# A nanobody against a Streptomyces anti-sigma factor antagonist

This site on a Streptomyces anti-sigma factor antagonist posed a mixed chemical problem: a binder had to cover a hydrophobic loop while accommodating helices bearing both polar and nonpolar side chains. All structures and binding effects here were computed, and would need experiments to confirm them.

Target sequence: MTIHQPQPATPGPLPVNAPHGDFDEDTLPPLEIRIREAVNTHGGLILDAGNITFGDSTFLHLLLATHQQADLRIAAPSPAVTRLISIVGADQVLSIHPTVEAALHG

Starting nanobody, numbered sequentially rather than by an antibody scheme: ELQLVESGGGLVQAGGSLTVSCAASGRTSEIQLQGWSRQAPGKERELVAVIFSNGSAYYADTVKGRFTISRDNAKNTLYLQMNSLKPEDTAMYYCAAQTRSSPGPSYWGQGTQVTVSG

Predicted starting complex, target first:
Amino acid sequence: MTIHQPQPATPGPLPVNAPHGDFDEDTLPPLEIRIREAVNTHGGLILDAGNITFGDSTFLHLLLATHQQADLRIAAPSPAVTRLISIVGADQVLSIHPTVEAALHG
Amino acid sequence: ELQLVESGGGLVQAGGSLTVSCAASGRTSEIQLQGWSRQAPGKERELVAVIFSNGSAYYADTVKGRFTISRDNAKNTLYLQMNSLKPEDTAMYYCAAQTRSSPGPSYWGQGTQVTVSG
Repeated sequence: MTIHQPQPATPGPLPVNAPHGDFDEDTLPPLEIRIREAVNTHGGLILDAGNITFGDSTFLHLLLATHQQADLRIAAPSPAVTRLISIVGADQVLSIHPTVEAALHG
Repeated sequence: ELQLVESGGGLVQAGGSLTVSCAASGRTSEIQLQGWSRQAPGKERELVAVIFSNGSAYYADTVKGRFTISRDNAKNTLYLQMNSLKPEDTAMYYCAAQTRSSPGPSYWGQGTQVTVSG
């Protein structure tokens, strides 16, 4: 039996998640699961948003809620995501980076 | 055209309470979310609270537990109940909305001033 070694809270690099396509109430759950897993395992994630072609208010809610609970970094947002996160000034709260590389260092 | 008018701001003592309101008119049936932002002198506008179509809400960490966003759909009016006010809450409070036609431009009101004195 291998002795279980509790992992210290030493930060490793945040995982990069690069979803593709449209995200609304019907399509969001698999991404939500992956985000929750990253938060639980690593304390956060980098969301490479360059290939997200649509997001609705449900997606915005997920981004804001994740930001409050974890280190969420949004990288390379597509035009659709850029417009979404400007709603009600959410872009003033969220951690937004021009590239994945910038988000890794930020 | 969708119009938003804030009201209810004023001068209040620290520790006090105040409710600000935002009356929406025009294309109100197209609204899919609304929120409150604030801007203190010399600072950028910051998000305070958002209410989503499913009734859930987001609050900035600086106001969570003290502020409550709500909406009266019969009156097309958004509210922000502010309790335990601090001088740092002093700002112009703006109402914002987005319509369902796109995640396009937000609509903003002209603001209502909240001043919290020590």

Initially, binder Leu33 and Gln98 lay against target Ile87, while binder Leu47, Val50, Ala96 and Trp108 surrounded target Val88. From the binder's CDR2 loop, Phe52 met target Ser57 and His61, and Tyr58 met target Leu64 and Gln68. Each design was made from the best so far, the incumbent. Residues below belong to the binder unless marked as the target's.

## CDR1 beside the target loop

With the starting nanobody as the baseline, glutamine 34 to methionine left predicted affinity about level. Both side chains only grazed target Val88, so the added hydrophobicity probably had little to cover. The mutation was not kept.

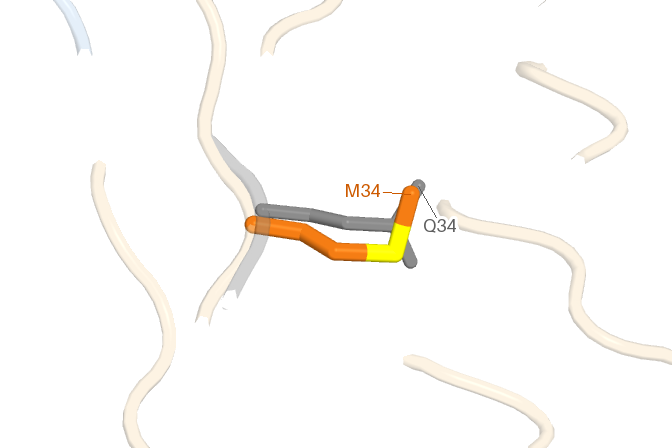
Glutamine 34 to methionine, with the old side chain gray and the new orange; target residues, blue elsewhere, are too distant to appear. Dashes in these pictures mark polar contacts in a single prediction; the discussion ignores those that don't recur across predictions.

## CDR2 and the helical face

When phenylalanine 52 to aspartate, tyrosine 58 to serine and serine 106 to valine were combined, predicted binding got far worse. No reliable pose emerged. Two rings that had covered the helical face were gone, as was a serine that had hydrogen-bonded to the target's Val88 backbone, and their effects could not be separated.

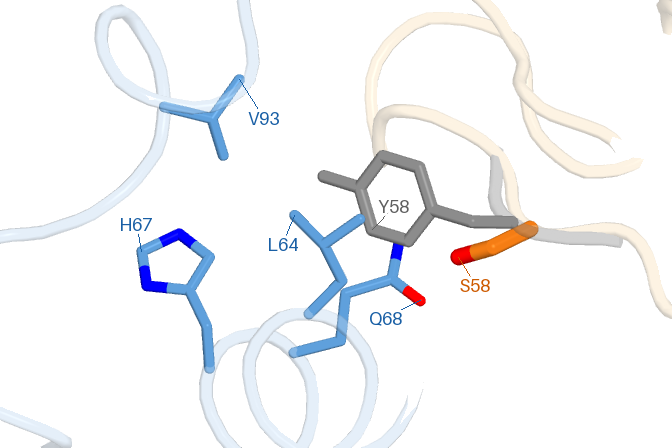
Tyrosine 58 to serine, overlaid on the earlier pose beside target Leu64, His67, Gln68 and Val93.

For serine 56 to alanine with tyrosine 58 to valine, the computed verdict was an impaired binder. Ala56 could not keep the hydrogen bond to target His61, and the shorter Val58 touched target Gln68 but no longer Leu64. Leu47, Val50 and Asp61 also lost contacts.

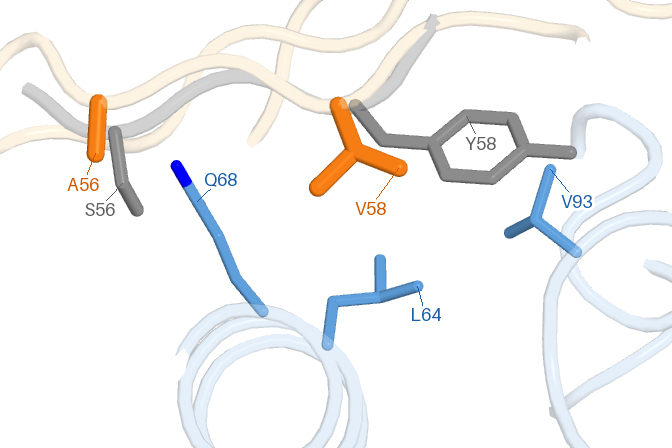
Tyrosine 58 to valine and serine 56 to alanine near target Leu64, Gln68 and Val93, with the old binder overlaid on the new pose.

Following tyrosine 58 to serine alone, predicted binding was greatly reduced. The complex could not be placed with confidence, suggesting that the ring's packing against target Leu64 and Gln68 was a major support. The starting nanobody remained the incumbent.

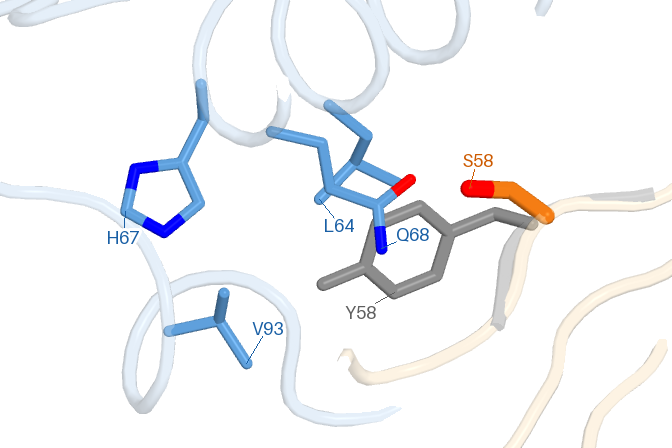
Tyrosine 58 to serine, superimposed on the earlier pose with target Leu64, His67, Gln68 and Val93.

## Between the helical face and the loop

Leucine 33 to isoleucine with proline 105 to tyrosine was predicted to enhance affinity. Ile33 kept the contact with target Ile87 and added target Ser57 and Val88, while position 105 made no lasting contact either way. Isoleucine's branching may have fitted better, although neither mutation was tested alone. This design became the incumbent despite losing Ser37's hydrogen bond to target Val88 and Leu47's contact with target Ala90.

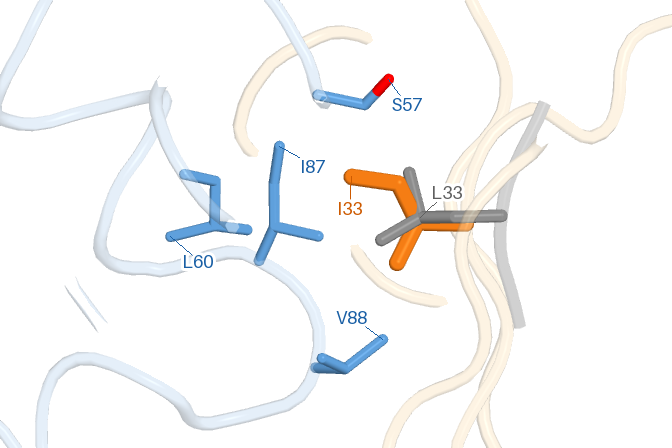
Leucine 33 to isoleucine among target Ser57, Leu60, Ile87 and Val88.

Against the new incumbent, isoleucine 33 to proline, glycine 35 to aspartate and phenylalanine 52 to histidine sharply lowered predicted affinity. No dependable pose remained. Proline could have distorted CDR1, aspartate brought charge near target Val88, and histidine offered target Leu60 a more polar ring; any might have contributed.

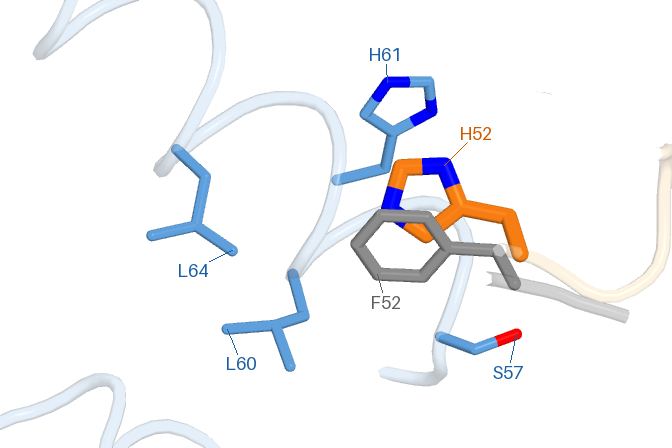
Phenylalanine 52 to histidine, overlaid on the earlier pose with target Ser57, Leu60, His61 and Leu64.

With valine 50 to lysine and phenylalanine 52 to tyrosine, modelled binding got much worse. The binder's placement became uncertain. Val50 had rested on target Val88, where burying a charge would probably be costly, and tyrosine's hydroxyl may have crowded target Leu60 and His61.

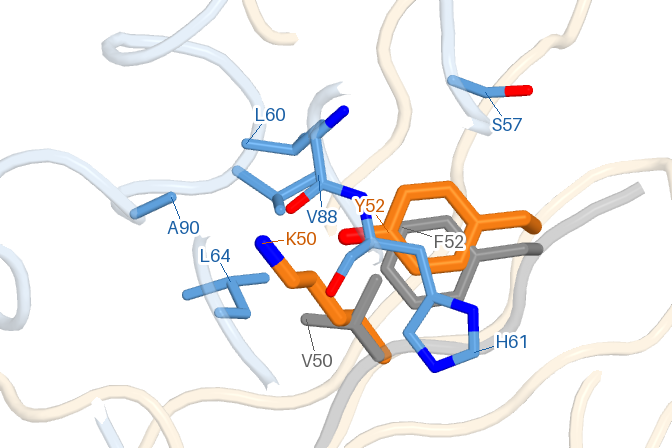
Phenylalanine 52 to tyrosine and valine 50 to lysine, overlaid on the earlier pose near target Leu60, His61 and Val88.

The computed verdict on phenylalanine 52 to leucine, alanine 97 to serine and serine 106 to phenylalanine was a severely impaired binder. Without a trustworthy pose, the cause stayed open. Removing the ring from target Leu60 and His61 was one candidate, and replacing a small hydrogen-bonding residue with bulk beside target Val88 was another.

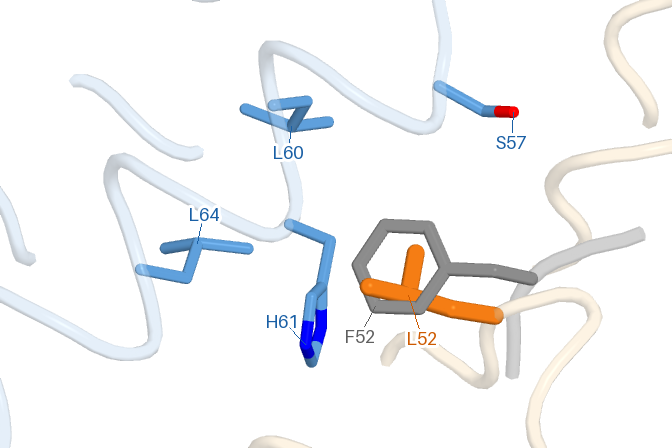
Phenylalanine 52 to leucine beside target Ser57, Leu60, His61 and Leu64.

## CDR3 and CDR2 across the site

Following glutamine 98 to arginine, predicted binding was reduced. Arg98 still lay against target Ile87, but Ser106 lost its hydrogen bond to the target's Val88 backbone, while Ser37 and Leu47 regained their earlier contacts. A positive charge may have suited this hydrophobic spot poorly.

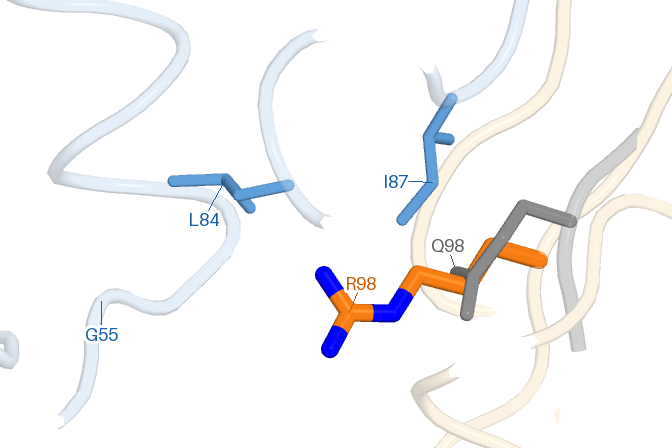
Glutamine 98 to arginine near target Gly55, Leu84 and Ile87.

Together, tyrosine 58 to phenylalanine, glutamine 98 to tryptophan and arginine 100 to proline were an affinity-enhancing change in the prediction. Phe58 added target His61 and Ala65 to the contacts tyrosine had made, Trp98 offered target Ile87 a broader nonpolar surface, and position 100 stayed unengaged. Gln32 gained a hydrogen bond to target Ser57 and Leu47 a backbone bond to target Gln92, while Tyr59 lost its bond to target Gln68. All three mutations were carried forward, with their shares of the gain unresolved.

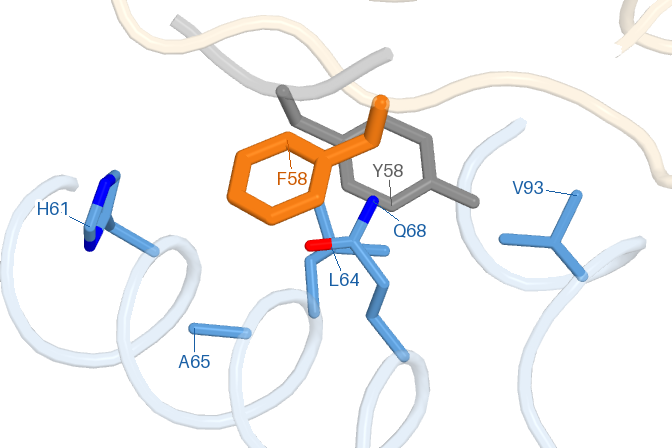
Tyrosine 58 to phenylalanine against target His61, Leu64, Ala65 and Gln68.

## The CDR3 rim

Relative to this incumbent, serine 102 to glutamate held predicted affinity near baseline. Neither residue engaged the target consistently, so the charge probably faced solvent. Serine was retained.

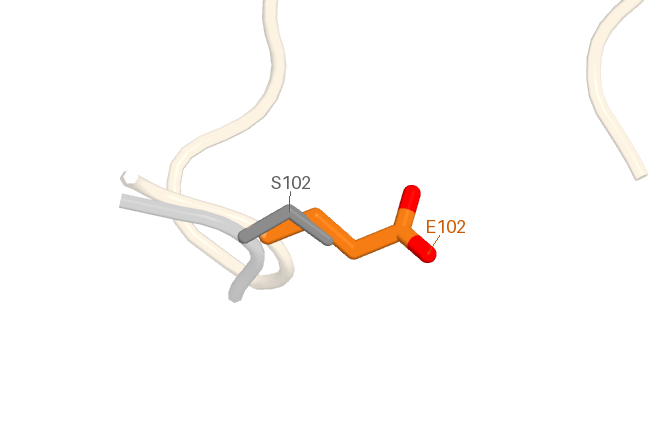
Serine 102 to glutamate, with no target residue near enough to show.

As for glycine 104 to aspartate, predicted binding stayed about where it was. Asp104 formed a salt bridge with target Arg83 where glycine had no stable contact, but exposed ion pairs often barely repay the cost of shedding water. The mutation was not adopted.

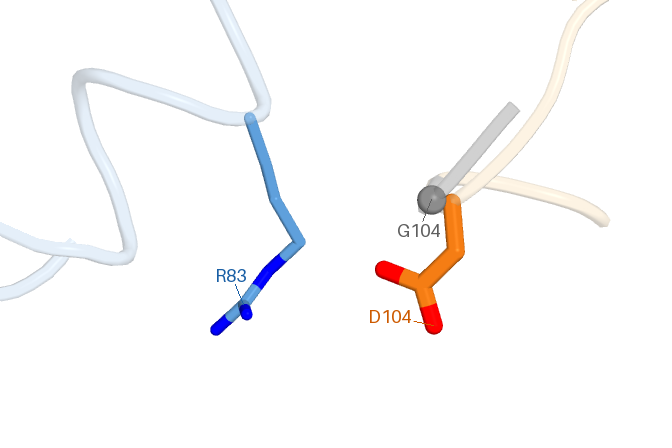
Glycine 104 to aspartate beside target Arg83.

## Along the helix from target Ser57

Phenylalanine 52 to isoleucine was judged a much poorer binder in the computation. In the incumbent, Phe52 spanned target Ser57, Leu60, His61 and Leu64, whereas isoleucine yielded no convincing pose. A compact, branched side chain apparently could not replace the flat ring.

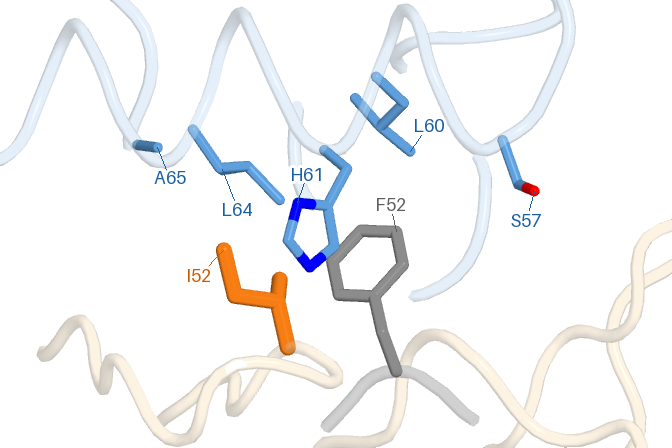
Phenylalanine 52 to isoleucine near target Ser57, Leu60, His61 and Leu64.

Following glutamine 32 to histidine and phenylalanine 58 to tyrosine, predicted binding fell steeply. His32 lost the hydrogen bond to target Ser57, and Tyr58 withdrew from target His61 and Ala65. Backbone bonds to target Gln92 disappeared as bonds to target Gln68 returned, suggesting a shift toward the earlier binding arrangement.

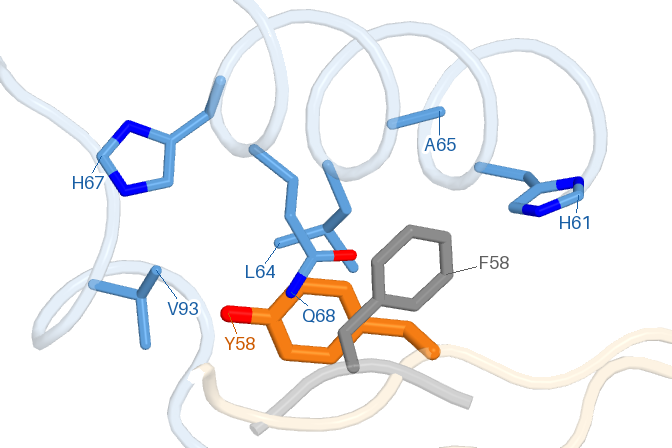
Phenylalanine 58 to tyrosine beside target His61, Leu64, Ala65 and Gln68.

Glutamine 32 to glutamate was computed to be affinity-enhancing. Glu32 kept the hydrogen bond to target Ser57 while giving up packing there. The contacts alone did not explain the gain, though a carboxylate may have accepted that bond more strongly than an amide. This design became the incumbent.

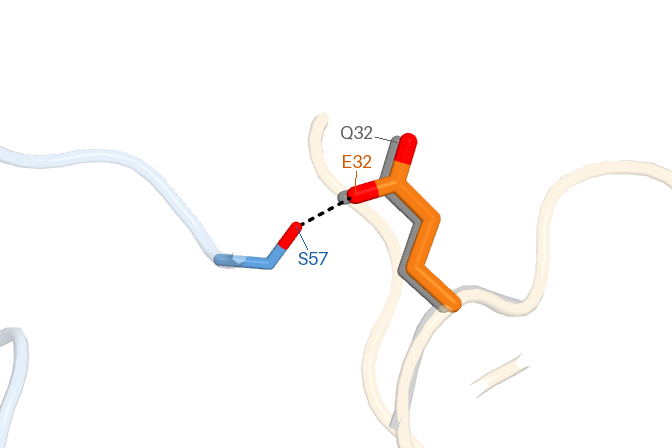
Glutamine 32 to glutamate beside target Ser57.

## Aromatic contacts on the loop and helix

Compared with that incumbent, tryptophan 98 to methionine greatly lowered predicted affinity. Met98 still touched target Ile87, but Ile33 no longer did. The rigid indole may have organized neighbouring packing in a way that a flexible chain could not.

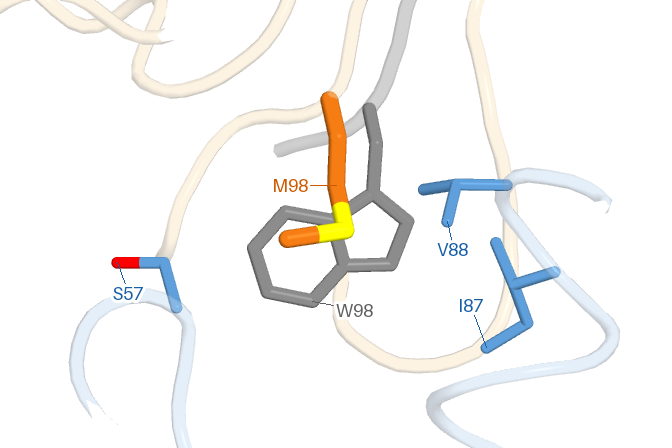
Tryptophan 98 to methionine near target Ser57, Ile87 and Val88.

When phenylalanine 58 to tyrosine was made alone, predicted binding got worse. Tyr58 kept the same packing partners and added a hydrogen bond to target His61, but Phe52 lost contact with target Ser57. Accommodating the hydroxyl apparently cost more than its bond returned.

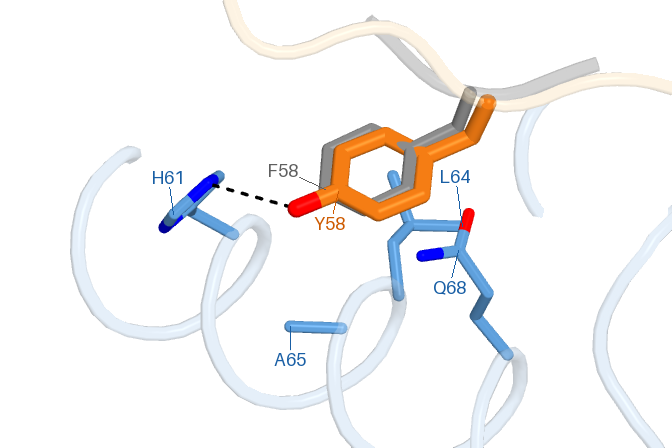
Phenylalanine 58 to tyrosine against target His61, Leu64, Ala65 and Gln68.

For alanine 97 to glycine with tryptophan 98 to methionine, the predicted verdict was a badly impaired binder. Met98 moved from target Ile87 to Val88, Ile33 left target Ile87, and Ala96's packing and Ser106's hydrogen bond at target Val88 were lost. Methionine alone had already done large damage, so glycine's share was unclear.

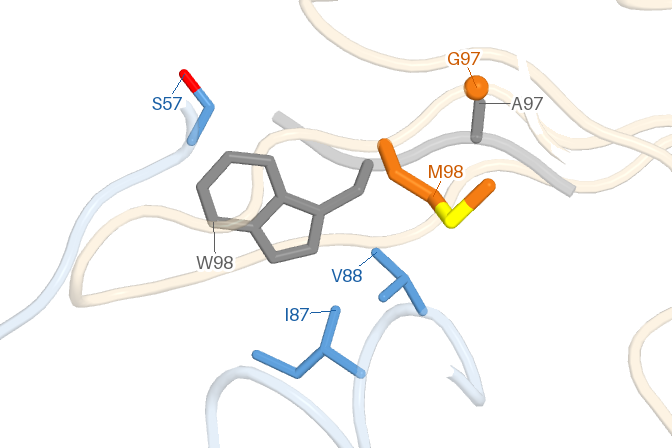
Tryptophan 98 to methionine and alanine 97 to glycine near target Ser57, Ile87 and Val88.

## The whole interface

The best design carried Glu32, Ile33, Phe58, Trp98, Pro100 and Tyr105. It was predicted to bind far better than the starting nanobody, with a confidently modelled interface.

Its sequence: ELQLVESGGGLVQAGGSLTVSCAASGRTSEIEIQGWSRQAPGKERELVAVIFSNGSAFYADTVKGRFTISRDNAKNTLYLQMNSLKPEDTAMYYCAAWTPSSPGYSYWGQGTQVTVSG

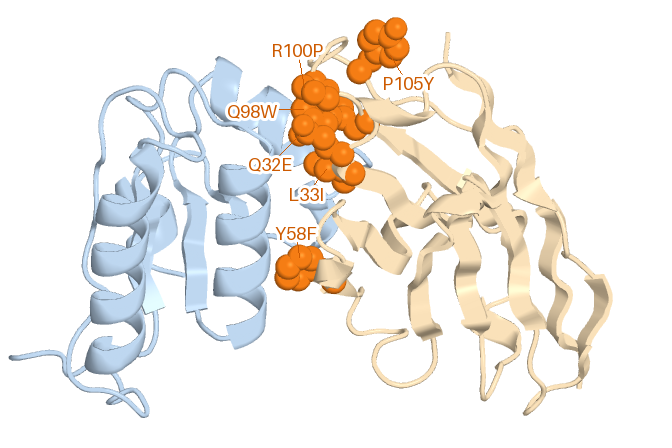
The final complex, with the target pale blue, the binder pale orange and side chains that differ from the start as orange spheres.

On the target's helical face, from Ser57 to Gln68, the predictions favored phenylalanine at binder positions 52 and 58. Beside these rings, Glu32 hydrogen-bonded to target Ser57 and Ser56 to target His61. At target Ile87 they favored tryptophan at 98 and, less certainly, isoleucine at 33. Nonpolar Val50, Ala96 and Trp108 enclosed target Val88 while Ser106 bonded to its backbone, and Arg45 and Leu47 made backbone bonds to target Gln92, although none of these was mutated alone. Pro100 and Tyr105 had no demonstrated role.

The predictions argued against replacing Phe52, shrinking position 58 or restoring its hydroxyl, and putting methionine or arginine at 98. Charge near target Val88 was also suspect, on evidence from combined mutations only, and acidic residues on the CDR3 rim brought no clear gain. Overall, the predictions favored broad aromatic and aliphatic packing, with polar contacts placed where they left that packing intact.